# Designing a nanobody against a HIT domain-containing protein

The target is a eukaryotic HIT domain-containing protein.

Target sequence: MAGDPNEKTIFDKIVSGEMPSHKVYEDERVLAFKDVNPKAPTHILIIPKNKDGLSQLRLAQAPQHVELLGHLMCAIAKIAHEQNLGDYRIVINDGPGAGQSVYHLHAHLLAGRPLGWPPG

Starting nanobody, numbered sequentially like the target: QVQLQESGGGLVQAGGSLRLSCAKSGRSFDNLVMGWFRQAPGKEREFVAAIFGFDDDTNYADSVKGRFTILRDKGMNTAYLQMNSLEPEDTAVYYCAAILLLFVDGGEDVFWGQGTQVTVSS

Co-folded model of the target and the binder:
Amino acid sequence: MAGDPNEKTIFDKIVSGEMPSHKVYEDERVLAFKDVNPKAPTHILIIPKNKDGLSQLRLAQAPQHVELLGHLMCAIAKIAHEQNLGDYRIVINDGPGAGQSVYHLHAHLLAGRPLGWPPG
Amino acid sequence: QVQLQESGGGLVQAGGSLRLSCAKSGRSFDNLVMGWFRQAPGKEREFVAAIFGFDDDTNYADSVKGRFTILRDKGMNTAYLQMNSLEPEDTAVYYCAAILLLFVDGGEDVFWGQGTQVTVSS
């Protein structure tokens, strides 16, 4: 079902330390960790630590979420550079028809192999 | 299903060491995370340590970093928790856990052992 912005997910448990993760980057606003079922040689998830109501991207509003979303994109670029990923793709799924299953905004960072087109 | 059997708990004096073992049997999963949690009287169960099966990376609670080490024995399905420099605050029931992080389903499945008591006297 569409995600309740206030419902706790596995990603909230990872941010709090209640559940473990293989962390690759962290700052005051975002956390990045490896996906446990990777779909590419590099498959990193990047999430806001405080989702600020963003269970899905469709809930984003200016100006409330502009700074967070900008920070998220810049963090992704920083991770890609630090990890020497070269070419990569970023995917944000919105809703079950696009394959979203955790209702805490997250970007998939995929790299390390040629990626198909179309992407789905 | 996954079945877990802990051993190695007991009574130890402060500053001492114990090694907990957890034997896993039943269904195998390629991406299973093995870990340890603990529950002190009157407190919620808390994460202690985990080891990721796919790359042997480890993750520790801040309260145990530098004192506890998680290890596993590939092919024998056993996880170990080496606990050094034990303090009375480490007194708890220690639970082995096998964790499936189910990002596809938005949650997790955790298979728990029965627990083993660790008591650290001053």
């Amino acid at each position: 079902m569409a995600g309740d912005p206030n419902e706790k997910t596995i990603f909230d448990k990872i941010v709090s330390g209640e559940m473990p993760s293989h962390k690759v980057y962290e700052d005051e606003r975002v956390l990045a960790f490896k996906d446990v079922n990777p779909k590419a040689p590099t498959h990193i998830l990047i999430i806001p630590k405080n989702k600020d109501g963003l269970s899905q991207l469709r809930l984003a509003q200016a100006p409330q979420h502009v700074e967070l979303l900008g920070h998220l994109m810049c963090a992704i670029a920083k991770i890609a550079h630090e990890q020497n990923l070269g070419d990569y793709r970023i995917v944000i799924n919105d809703g079950p028809g696009a394959g979203q299953s955790v209702y805490h905004l997250h970007a998939h960072l995929l790299a390390g192999r040629p990626l198909g087109w179309p992407p789905g | 299903q996954v079945q877990l059997q802990e051993s190695g708990g007991g009574l130890v004096q402060a500053g001492g060491s114990l090694r907990l073992s957890c034997a896993k049997s039943g269904r195998s999963f390629d991406n299973l995370v093995m870990g340890w949690f603990r529950q002190a009287p009157g407190k919620e169960r808390e994460f202690v340590a985990a080891i990721f099966g796919f790359d042997d990376d480890t993750n520790y609670a801040d309260s145990v970093k530098g004192r506890f080490t998680i290890l596993r024995d590939k092919g024998m399905n056993t996880a170990y928790l080496q606990m050094n420099s034990l303090e009375p605050e480490d007194t708890a029931v220690y639970y082995c856990a096998a964790i499936l992080l189910l990002f596809v389903d938005g949650g997790e499945d955790v298979f728990w052992g029965q627990g083993t008591q660790v008591t650290v006297s001053s």

All structures and binding outcomes here are model predictions, and none has been measured.

## 1. F52N/G106N/G107R

In the starting design, our parent, CDR2 residue F52 rests against target P20, S21 and H22, while G106 and G107 in CDR3 graze the target near I10. Is F52N/G106N/G107R bad news for binding?

Yes, predicted binding is far worse, with no reliable placement on the target. Losing the aromatic ring or crowding the glycine positions could each be responsible.

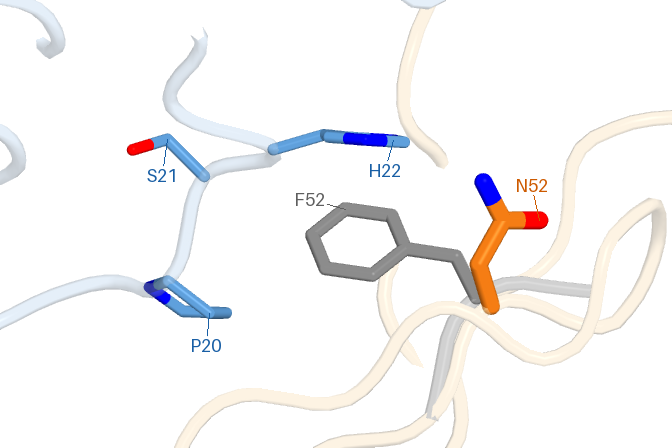
F52N, overlaid on the parent's pose by target P20, S21 and H22, with the old side chain gray, the new one orange and target residues blue. Each close-up shows one of several predicted models, with close polar atoms joined by dashes; only those that persist from model to model count as bonds in the text.

## 2. V104E/D105R

CDR3 residues V104 and D105 only brush target S101. Does V104E/D105R make a better, worse or equivalent binder?

A better one, the model predicts, and it becomes the parent. E104 forms a salt bridge with target K39, and its backbone takes over the hydrogen bond to target S101 from binder F103. R105 still makes little contact, so the new charge pair is the likelier explanation, though neither mutation is tested alone.

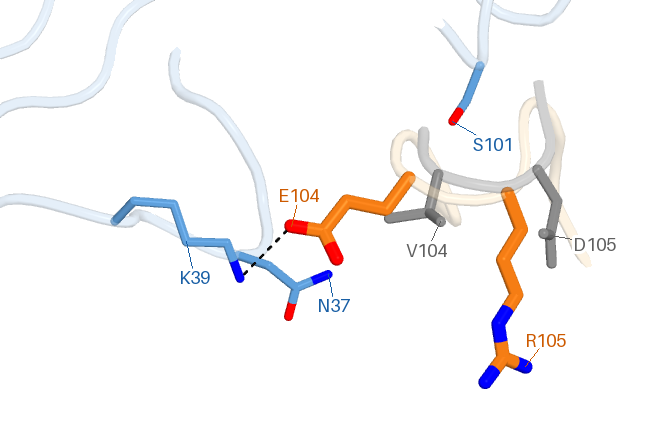
V104E/D105R beside target N37, K39 and S101.

## 3. F52Q/N59Y

Alongside F52, CDR2 residue N59 lies against target P20 and hydrogen-bonds to the backbone of S21. Does F52Q/N59Y hold the target more firmly than the parent does?

No, far less firmly in the prediction, and the binding position is uncertain. Glutamine lacks a flat face for the proline, and tyrosine may be too bulky to preserve the hydrogen bond.

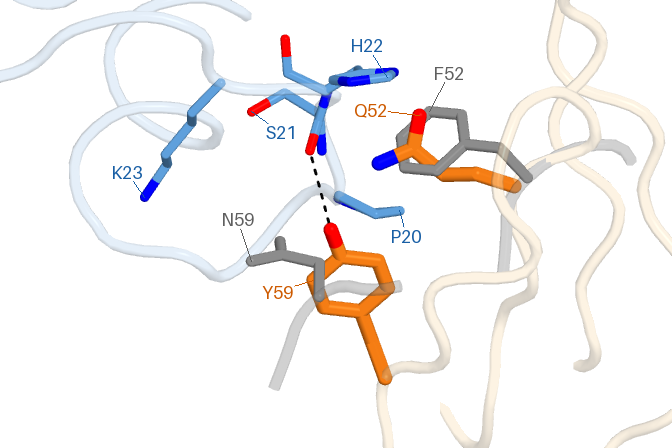
F52Q/N59Y near target P20, S21 and H22.

## 4. F52P/D57W/F103Y

Near F52, binder D57 leans on target H22. F103 in CDR3 fills a largely hydrophobic pocket formed by target I10, F11, I14, F33, D35, V36 and L45. Does F52P/D57W/F103Y hurt binding?

Yes, predicted binding is worse. P52 has no lasting contact, while W57 covers target P20, S21 and H22, and Y103 keeps the pocket contacts. The tryptophan may partly replace the missing F52 ring.

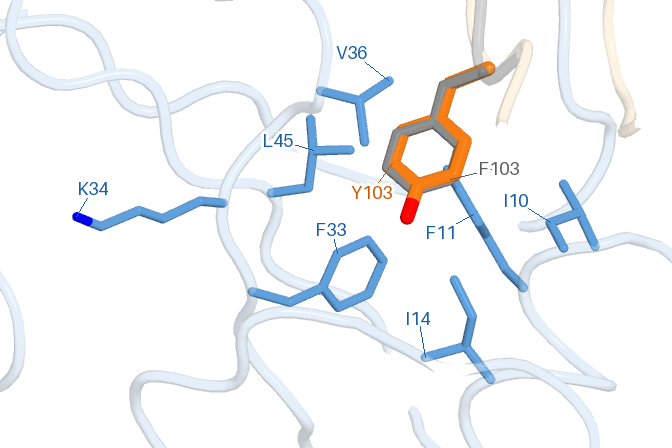
F103Y among target I10, F11, I14, F33 and L45.

## 5. D55Q/L101I/G106S

D55 in CDR2 hydrogen-bonds to target H22. In CDR3, L101 touches target V36, and G106 skims target I10, S101 and V102. Is D55Q/L101I/G106S better, worse or equivalent?

Far worse by prediction, with no dependable pose. The changes look modest, but they remove a charge, move a branch next to the backbone and replace a flexible glycine. Any of these might unsettle the loops.

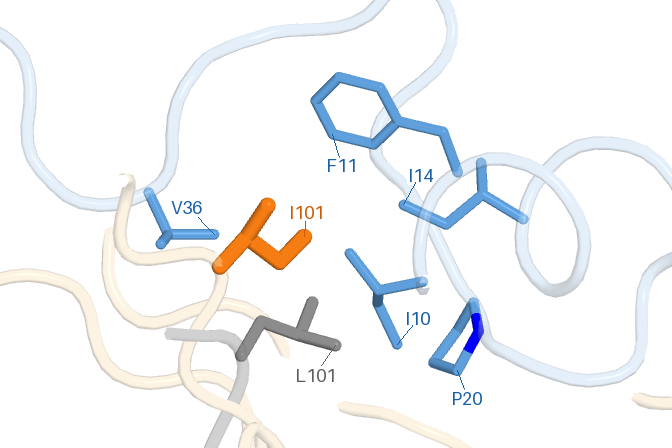
L101I near target I10, P20 and V36.

## 6. D57T/L101G/F103T

Binder D57 meets target H22, L101 meets target V36, and F103 occupies the pocket. Is the grip firmer with D57T/L101G/F103T?

No, it is expected to be far weaker, and the model cannot settle on a complex. Threonine is probably too small and polar for the pocket, and glycine removes the nearby leucine's packing too.

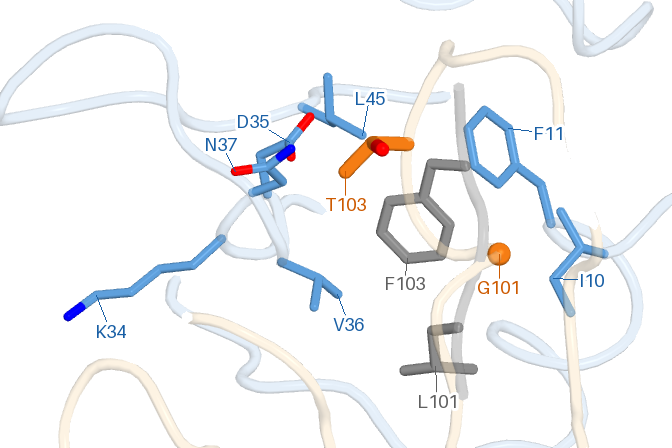
F103T and L101G near target I10, F11, V36 and L45.

## 7. F103Y/G106L

F103 sits in the pocket, with G106 just touching target I10, S101 and V102. Is F103Y/G106L bad news?

Yes, predicted binding falls sharply and no trustworthy pose emerges. Since tyrosine fits the pocket in candidate 4, suspicion falls on L106, which may crowd or reshape the loop.

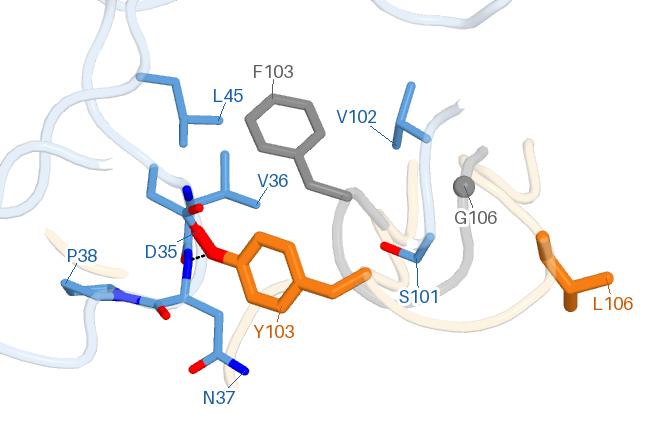
F103Y/G106L near target V36, L45, S101 and V102.

## 8. N59Q/F103Y/R105V

Binder N59 contacts target P20 and S21, F103 fills the pocket, and R105 grazes target S101. How does N59Q/F103Y/R105V compare with the parent?

It is a far worse binder in the model. Yet all the new residues keep their predecessors' contacts, including the hydrogen bond to target S21. Framework F37 and CDR3 residue E108 lose their packing against target M19, but the contacts do not readily explain so large a drop.

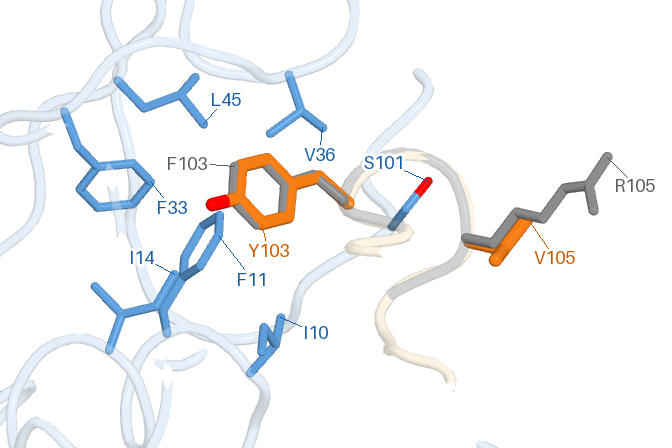
F103Y and R105V near target I10, F11, L45 and S101.

## 9. F52H/F103I

F52 covers target P20 through H22, and F103 lies in the pocket. Does F52H/F103I bind more firmly?

No, predicted binding is much weaker, without a credible pose. Histidine is smaller and more polar than phenylalanine, and isoleucine is hydrophobic but lacks its broad ring. Both patches may be left poorly covered.

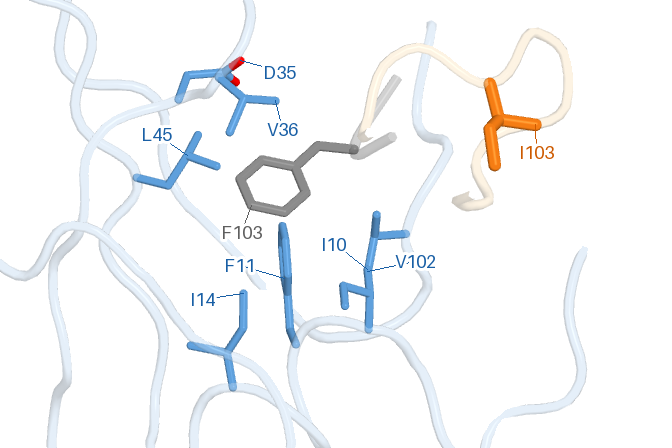
F103I, overlaid on the parent's pose among target I10, F11, I14 and L45.

## 10. V33E/F52Y/N59G

V33 in CDR1 lightly touches target P20, which F52 and N59 also contact. Does V33E/F52Y/N59G harm binding?

Yes, severely in the prediction, and the nanobody's placement is uncertain. A charge beside the proline, an added hydroxyl and the loss of the N59 amide are all plausible causes. Keeping a ring at position 52 is not enough here.

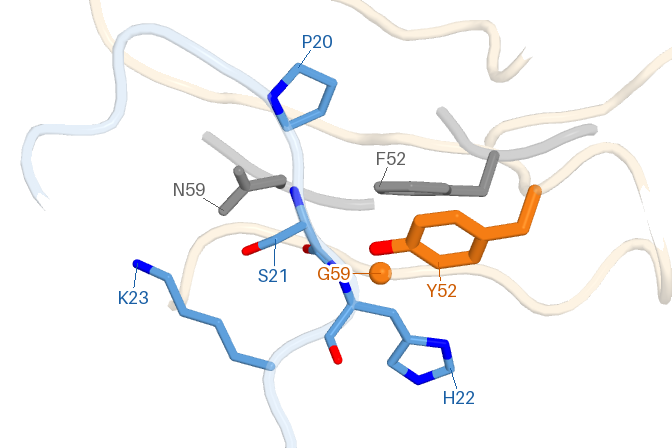
F52Y and N59G near target P20, S21 and H22.

## 11. F103Y/G107E

F103 holds the pocket, while G107 brushes target I10 at its edge. Is F103Y/G107E better, worse or equivalent?

Worse, according to the model. Y103 retains the pocket contacts, and the backbone of binder L101 gains a hydrogen bond to target N37. E107 finds no steady partner, and its charge may be unsuitable near the nonpolar target I10.

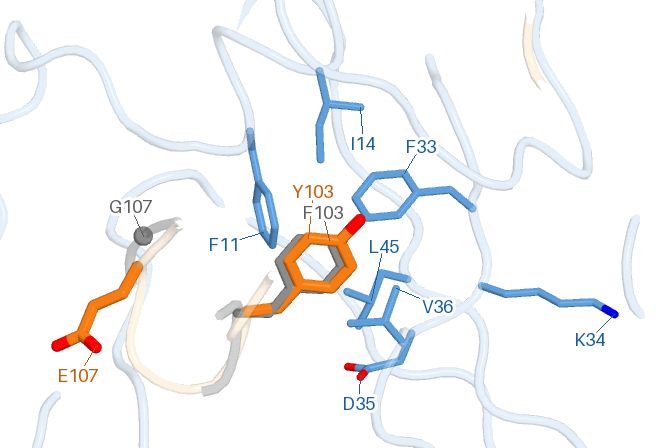
F103Y from F103Y/G107E, among target F11, I14, F33 and L45.

## 12. F103Y/G106Q/G107P

F103 is in the pocket, and both glycines make glancing contact with target I10. Does F103Y/G106Q/G107P tighten the hold?

No, the predicted hold is far looser. Q106 and P107 make no stable contact, Y103 loses target I14 and V36, and binder E108 leaves target M19. Binder F52 and F54 reach target V36, and the R105 backbone bonds to target S101, but these gains apparently cannot offset a distorted CDR3.

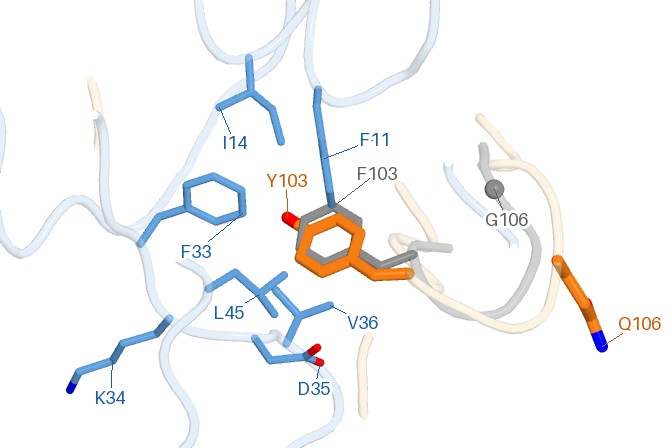
F103Y and G106Q, with target F11, I14, F33 and V36.

## 13. D57G/L101Q/G107T

Binder D57 rests on target H22, L101 packs against target V36, and G107 skims target I10. Is D57G/L101Q/G107T bad news?

No, predicted binding is far better, and this candidate becomes the parent. Q101 hydrogen-bonds to the backbone of target P20, and its own backbone bonds to target N37. Binder F52 and F54 now cover target V36, with F54 also reaching target K34. G57 and T107 make only slight contact, while F103 loses target V36 and E108 loses its salt bridge with target K13. The glutamine's bond and closer CDR2 packing are plausible causes, but no mutation is isolated.

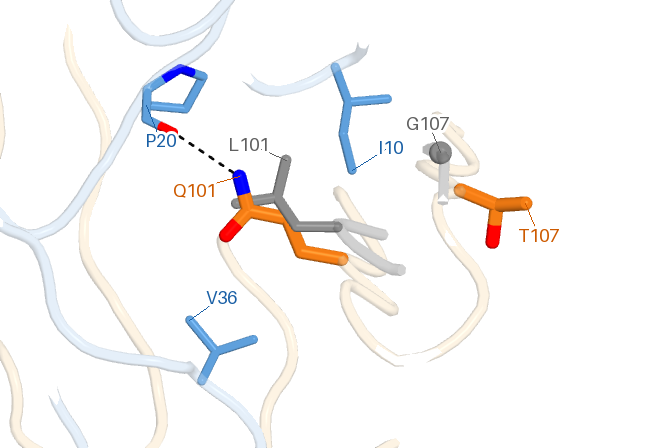
L101Q and G107T near target I10, P20 and V36.

## 14. I99V/Q101L

In CDR3, I99 packs against target M19 and P20, and Q101 bonds to target P20 and N37. Is I99V/Q101L better, worse or equivalent?

It is predicted to be worse. The shorter V99 only grazes target M19, and L101 trades the hydrogen bonds for packing on target I10 and V36. F103 regains target V36 and E108 its salt bridge with target K13, without rescuing the result. This supports a role for Q101, although the lost I99 packing could also account for it.

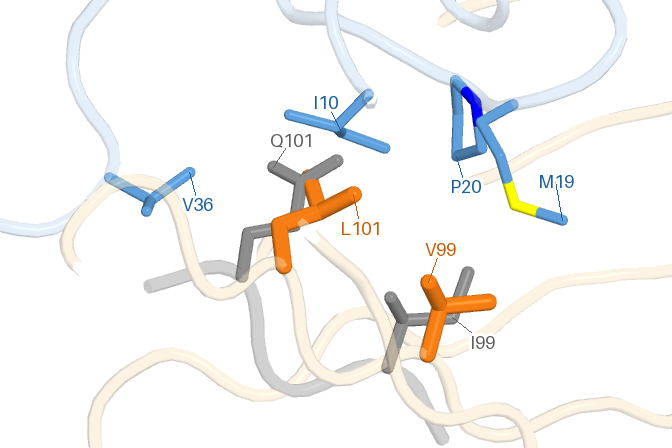
Q101L and I99V near target I10, M19, P20 and V36.

## 15. S28T/L102D/F103Y

S28 in CDR1 has no regular target contact, L102 in CDR3 brushes target N37, and F103 fills the pocket. Does S28T/L102D/F103Y bind more firmly?

No, about as firmly in the prediction, so the parent stays. T28 and D102 remain peripheral, and Y103 keeps the pocket while adding target V36. Binder N31 and Q101 lose hydrogen bonds to target V36 and N37 respectively, and packing shifts elsewhere. Tyrosine thus appears tolerable in the pocket, at least in this combination.

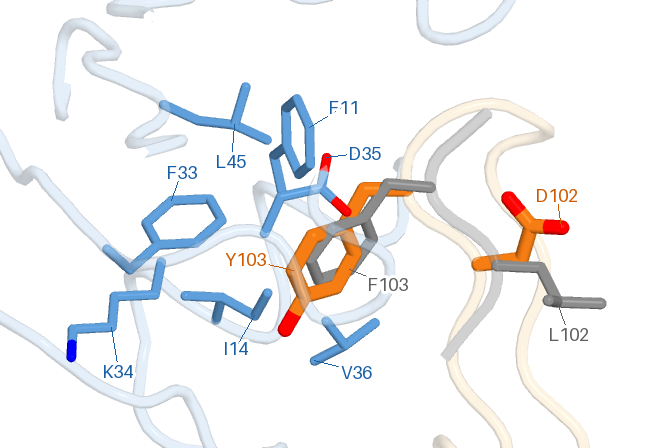
F103Y and L102D, with target F11, I14, F33 and V36.

## What the predictions favor

The best design is candidate 13, which carries D57G/L101Q/V104E/D105R/G107T. It has a confidently modelled interface and is predicted to bind far better than the start.

Final sequence: QVQLQESGGGLVQAGGSLRLSCAKSGRSFDNLVMGWFRQAPGKEREFVAAIFGFDDGTNYADSVKGRFTILRDKGMNTAYLQMNSLEPEDTAVYYCAAILQLFERGTEDVFWGQGTQVTVSS

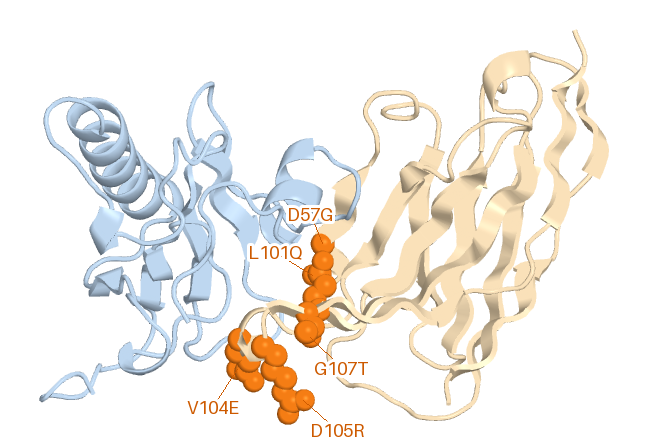
The whole final complex, with the target pale blue, the binder pale orange and side chains changed from the start as orange spheres.

The predictions favor an aromatic ring at binder position 103, filling the target pocket around I10, F11, I14, F33 and L45. Phenylalanine serves, and tyrosine can fit without a demonstrated advantage. They also favor hydrophobic cover for target M19 and P20 from binder F37, F47, A50, F52 and I99, with F52 and F54 against target V36.

Polar side chains complete the modelled interface: Q101 and N59 bond to the target backbone at P20 and S21, N31 to target V36 and N37, and acidic D55 and E104 pair with target K34 and K39. Small residues are accepted at binder positions 57 and 107.

The changes to avoid are replacing binder F52, N59 or G106 and putting a nonaromatic residue at 103. Every candidate that does so has weaker predicted binding, though always alongside other mutations.